Researcher: The surface this nanobody covers on its target, a YhbY family putative RNA-binding protein from Bombilactobacillus, is a patch of loops and adjoining helices.

The target sequence is: MLNKQQQRFLKKRAQKLPASLQIGKNGLAVTNLEQLQQQLNNQELVKVSVLQNAIVSPIDVITAVQNFDRRILKIQAIGRVIVFYKRAPQKAKRNLSLEVDQIR

The starting nanobody is: QVQLVQSGGGLVQAGGSLRLSCAASVRLDYLSSMGWYRQAPGKQRELVADIDYRDDTNYADSGKGRFTISRDNAKNTVYLQMNRLKPEDTAVYYCHARLFGAPRREAWGQGTQVTVSS

Computed backbone of the complex, before any changes:
Amino acid sequence: MLNKQQQRFLKKRAQKLPASLQIGKNGLAVTNLEQLQQQLNNQELVKVSVLQNAIVSPIDVITAVQNFDRRILKIQAIGRVIVFYKRAPQKAKRNLSLEVDQIR
Amino acid sequence: QVQLVQSGGGLVQAGGSLRLSCAASVRLDYLSSMGWYRQAPGKQRELVADIDYRDDTNYADSGKGRFTISRDNAKNTVYLQMNRLKPEDTAVYYCHARLFGAPRREAWGQGTQVTVSS
């Protein structure tokens, strides 16, 4: 569970983050979910862009992502851009989450 | 958006076999599941078999042991192999698919008549 200050920290960190995954016109594929999970497991914060002509909405994407991996948190959704956060399961990959844990 | 094009079907004698095919207009990894329903005259449309993206299969009792569902991701196609056909299997067979993340987004094929004579 993230408090408001932790969420604010992650939102600020996400401002510099480029989108590393795009959901295109054919909609959401299982490989998109697997790629997102893999990126989060390594980097803990990922920005997703839902392209303008996609047949799924950002809300659809958020719902599908959270059903796919319940440990993935939505930090921000502005327009068609979504920021997700997940504590890495491997301790060696926990860099951002250790910073987050220090915030009261 | 997603289009499903069916092929196969026709007239066959009892005890015979048919293979139904359903080609999707998108790669199958955009679909959470694909499957087959059938409808005989005066009856409700009923599930025959489905297969999800993890290759988990589900069969209705009426065809269990005789029908096999499979998919070919390279051809974006799902197959229903129907063996030891009975006159009771006579129906219009419909391909069905569901999209990821969109619970109301389903696609149906045009329907294929299967007629099993005694």

Modeller: Every structure and outcome here is computed, and none is measured. Numbering runs sequentially along each chain, not by an antibody scheme.

Researcher: In the binder's CDR1, Asp29 hydrogen-bonds to target Thr31 and, backbone to backbone, to target Val30. What does Asp29Tyr do?

Modeller: The mutant underperforms the starting design in silico by a wide margin. Its position on the target is too uncertain to read contacts from, though a bulky ring may be a poor substitute for a small hydrogen-bond acceptor.

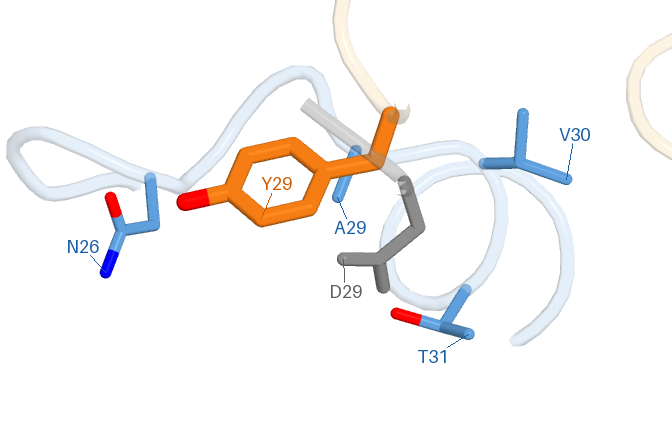
Asp29Tyr beside target Asn26, Ala29, Val30 and Thr31, with the old side chain gray, the new one orange and target residues blue. The close-ups each come from a single predicted structure, whose polar contacts are dashed; the text counts only contacts that most of the models share.

Researcher: Arg105 in CDR3 hydrogen-bonds to the backbone of target Ile55. What about Arg105Leu?

Modeller: It outperforms the start in silico and becomes the best design so far. Leucine only grazes Ile55, while binder Ala102 gains contact with target Asp60. The contacts don't readily explain the improvement.

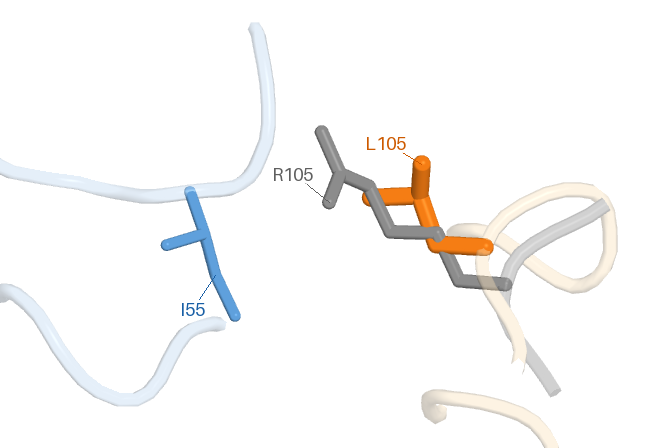
Arg105Leu beside target Ile55.

Researcher: Binder Tyr30, in CDR1, lies along the target loop of Asn26, Gly27, Leu28 and Ala29. How does Tyr30Leu fare?

Modeller: In silico it underperforms the best design so far badly. Leucine keeps only Ala29 of that loop. Contacts form elsewhere, but binder Val26 leaves target Asn26, binder Leu99 leaves target Ile55, and binder Asp29 loses a bond to Thr31. Covering the loop probably takes a broad ring.

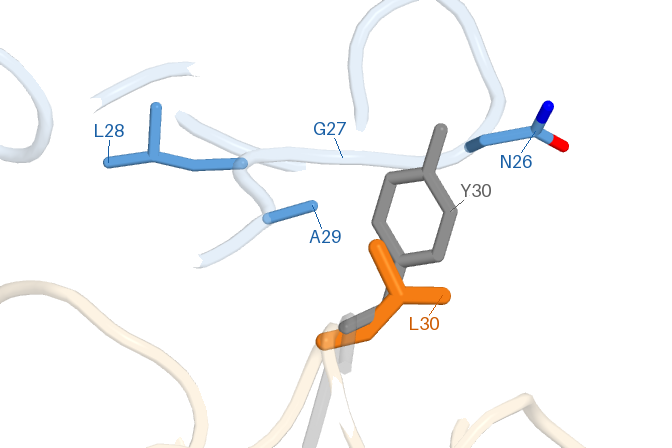
Tyr30Leu with target Asn26, Gly27, Leu28 and Ala29.

Researcher: Phe100 in CDR3 rests against target Leu28, Ala29, Val30 and Leu33. And Phe100Leu?

Modeller: This mutant outperforms in silico and is the new best design so far, with Arg105Leu retained. Leucine gives up Leu33, and binder Ala102 leaves target Asp60, but binder Asp29 gains packing on target Val30 and a bond to Thr31's backbone. A smaller hydrophobic side chain may let CDR1 settle closer.

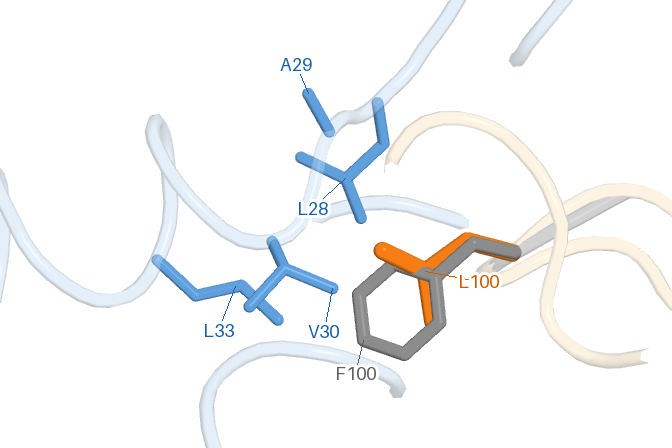
Phe100Leu with target Leu28, Ala29, Val30 and Leu33.

Researcher: Next door, binder Gly101 lightly brushes target Leu28, Asp60 and Ala64. What happens with Gly101Phe?

Modeller: It underperforms heavily in silico. The ring contacts target Leu28, Ala29, Val30, Leu33 and Ala64, yet binder Asp29 loses its packing on Val30 and its bonds to the Val30 and Thr31 backbone. The added bulk seems to displace CDR1.

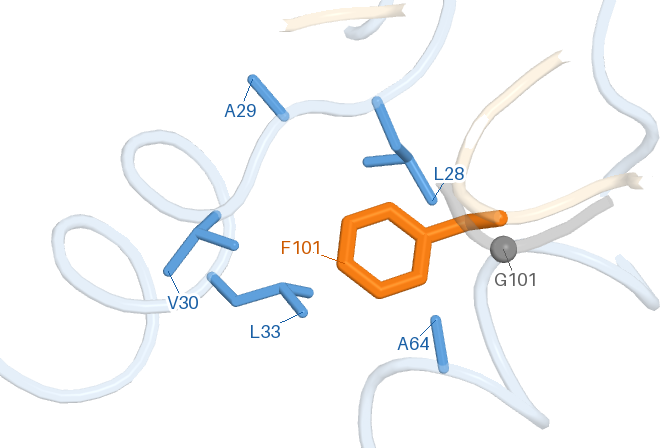
Gly101Phe with target Leu28, Ala29, Val30, Leu33 and Ala64.

Researcher: What if Tyr30Glu replaces the binder ring lying on target Asn26 through Ala29?

Modeller: That mutant underperforms in silico by a long way. Glutamate merely skims the loop, and binder Asp29 loses its bonds to target Thr31, though binder Arg54 gains one to target Asn67's backbone. A flexible, charged side chain probably suits this largely nonpolar stretch poorly.

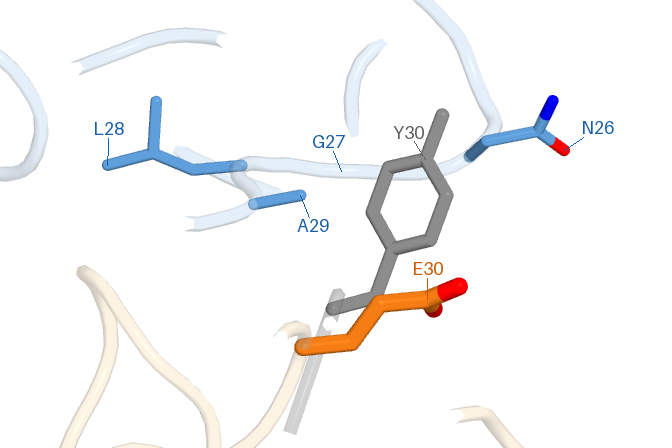
Tyr30Glu with target Asn26, Gly27, Leu28 and Ala29.

Researcher: Binder Leu100 now sits on target Leu28, Ala29 and Val30. How about Leu100Gln?

Modeller: In silico, it underperforms. Glutamine holds only Leu28, although binder Ala102 regains target Asp60. Its size is similar to leucine's, so the polar amide is the likely mismatch with this hydrophobic patch.

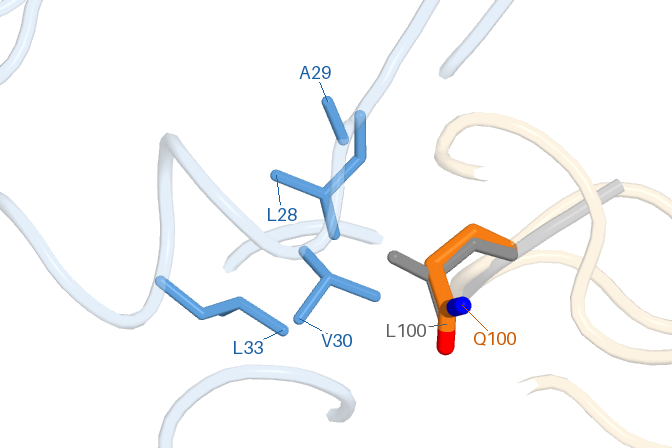
Leu100Gln with target Leu28, Ala29, Val30 and Leu33.

Researcher: Binder Asp29 now packs against target Val30, pairs with its backbone, and bonds to Thr31's side chain and backbone. What does Asp29Tyr do in this setting?

Modeller: Again the swap underperforms sharply in silico. Tyrosine contacts target Ala29 and Val30 and keeps the backbone pairing, but both Thr31 bonds disappear. Thr31 begins a helix, where exposed backbone NH groups typically welcome a carboxylate, which may explain the preference for aspartate.

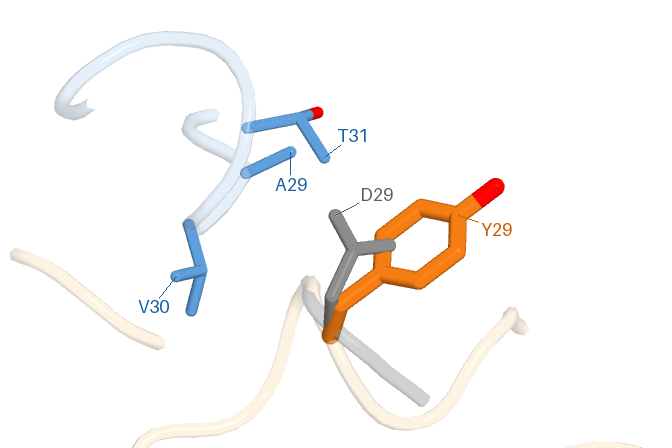
Asp29Tyr with target Ala29, Val30 and Thr31.

Researcher: And Tyr30Trp, where the binder's tyrosine spans target Asn26 through Ala29?

Modeller: It underperforms in silico, though less than leucine or glutamate did there. Tryptophan covers the same stretch, but binder Asp29 loses its bond to Thr31's backbone and binder Leu99 leaves target Ile55, as new contacts form at target Asn67 and Phe68. The larger ring may shift the whole binder.

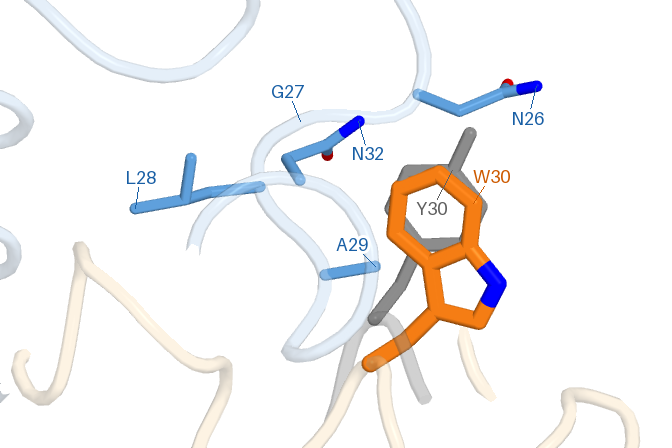
Tyr30Trp with target Asn26, Gly27, Leu28, Ala29 and Asn32.

Researcher: What does Leu100Trp make of the binder leucine's seat on target Leu28, Ala29 and Val30?

Modeller: The mutant underperforms in silico. Tryptophan keeps those contacts and reaches target Leu33 and Phe68. However, binder Asp29 loses its Val30 packing and its bond to Thr31's backbone, and binder Leu99 leaves Ile55. As with phenylalanine here, bulk appears to cost the neighbors their fit.

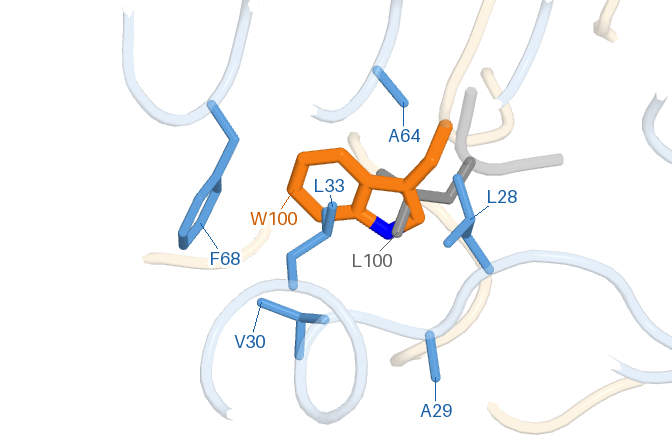
Leu100Trp with target Leu28, Ala29, Val30, Leu33, Ala64 and Phe68.

Researcher: Arg104 in CDR3 forms a salt bridge with target Asp60. How does Arg104Phe do?

Modeller: In silico it underperforms by a large margin. Phenylalanine finds no lasting contact, and binder Asp29 loses its bond to target Thr31's backbone. The charge pair probably helps hold the binder in place.

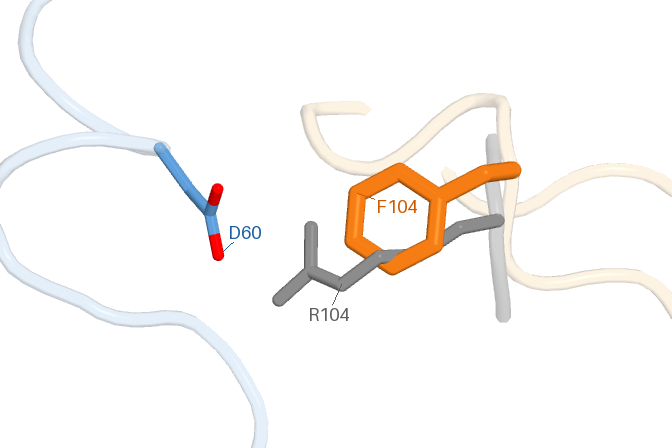
Arg104Phe beside target Asp60.

Researcher: Binder Leu105 only just reaches target Ile55. What about Leu105Trp?

Modeller: That swap underperforms in silico, so leucine stays. Tryptophan does pack against Ile55, and nothing is lost elsewhere, so the contacts leave this result unexplained.

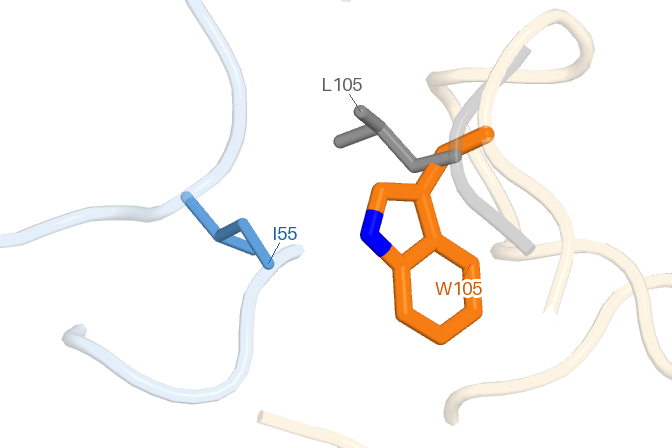
Leu105Trp beside target Ile55.

Researcher: What about Gly101Ala, at the binder glycine that grazes target Leu28, Asp60 and Ala64?

Modeller: It performs about the same in silico, and glycine stays. Alanine contacts target Leu28 and Val56, while binder Leu100 loses Leu28. There seems to be room for a methyl group, but it largely trades one contact for another.

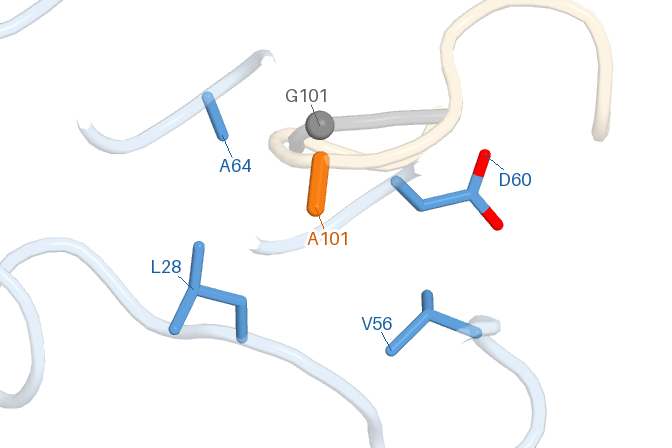
Gly101Ala with target Leu28, Val56, Asp60 and Ala64.

Researcher: And Arg104Asn, at the binder's salt bridge to target Asp60?

Modeller: It underperforms in silico, less severely than phenylalanine. Asparagine makes no persistent contact, and binder Asp29 again loses its bond to Thr31's backbone. Polarity alone apparently cannot replace arginine's reach and charge.

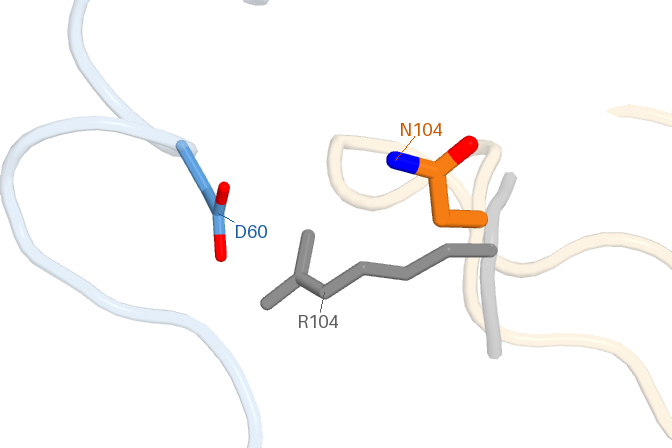
Arg104Asn beside target Asp60.

Researcher: Leu99 in CDR3 leans on target Ile55. What comes of Leu99Tyr?

Modeller: The mutant outperforms in silico and takes over as the best design so far. Tyrosine keeps Ile55, binder Leu105 now packs there too, and binder Asp29 adds a bond to target Val30's backbone. The ring may help seat CDR3 against the isoleucine.

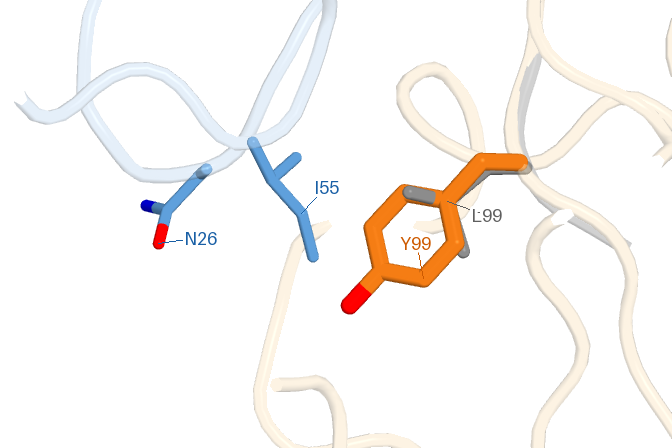
Leu99Tyr with target Asn26 and Ile55.

Researcher: With Tyr99 in place, binder Leu100 still touches target Leu28, Ala29 and Val30. How does Leu100Trp fare now?

Modeller: Here it underperforms greatly in silico. Tryptophan gains target Leu33 but loses Ala29. Binder Arg27 loses a bond to target Thr31, and binder Asp29 loses its packing and a hydrogen bond at Val30. Once more, a large ring seems to crowd CDR1.

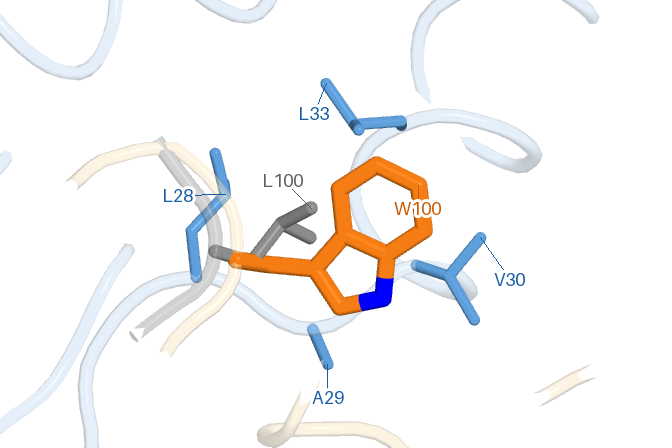
Leu100Trp with target Leu28, Ala29, Val30 and Leu33.

Researcher: Which design is best overall?

Modeller: The one carrying Arg105Leu, Phe100Leu and Leu99Tyr. It far outperforms the start in silico, and its interface is predicted with confidence.

Its sequence is: QVQLVQSGGGLVQAGGSLRLSCAASVRLDYLSSMGWYRQAPGKQRELVADIDYRDDTNYADSGKGRFTISRDNAKNTVYLQMNRLKPEDTAVYYCHARYLGAPRLEAWGQGTQVTVSS

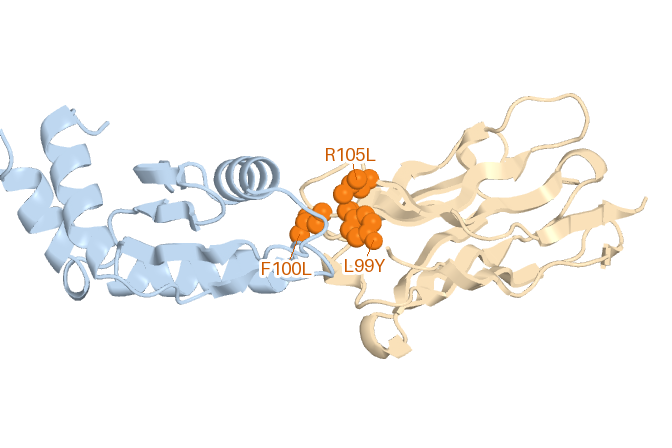
The whole final complex, with the target pale blue, the binder pale orange and side chains that differ from the start as orange spheres.

Researcher: So what does this target want from a binder?

Modeller: The predictions favor a close fit along target Asn26 through Thr31. That means aspartate at binder position 29 to hydrogen-bond with Thr31, tyrosine at 30 to cover the loop, and a medium hydrophobic side chain, leucine, at 100. Binder position 101 does best small, as glycine or alanine. Nearby, they favor arginine at 104 to pair with target Asp60, and tyrosine at 99 with leucine at 105 against target Ile55.

They disfavor large rings at binder positions 29, 100 and 101, tryptophan at 30 or 105, leucine or glutamate at 30, glutamine at 100, and losing the charge at 104. Extra packing is not expected to pay when it disturbs the hydrogen bonds around binder Asp29.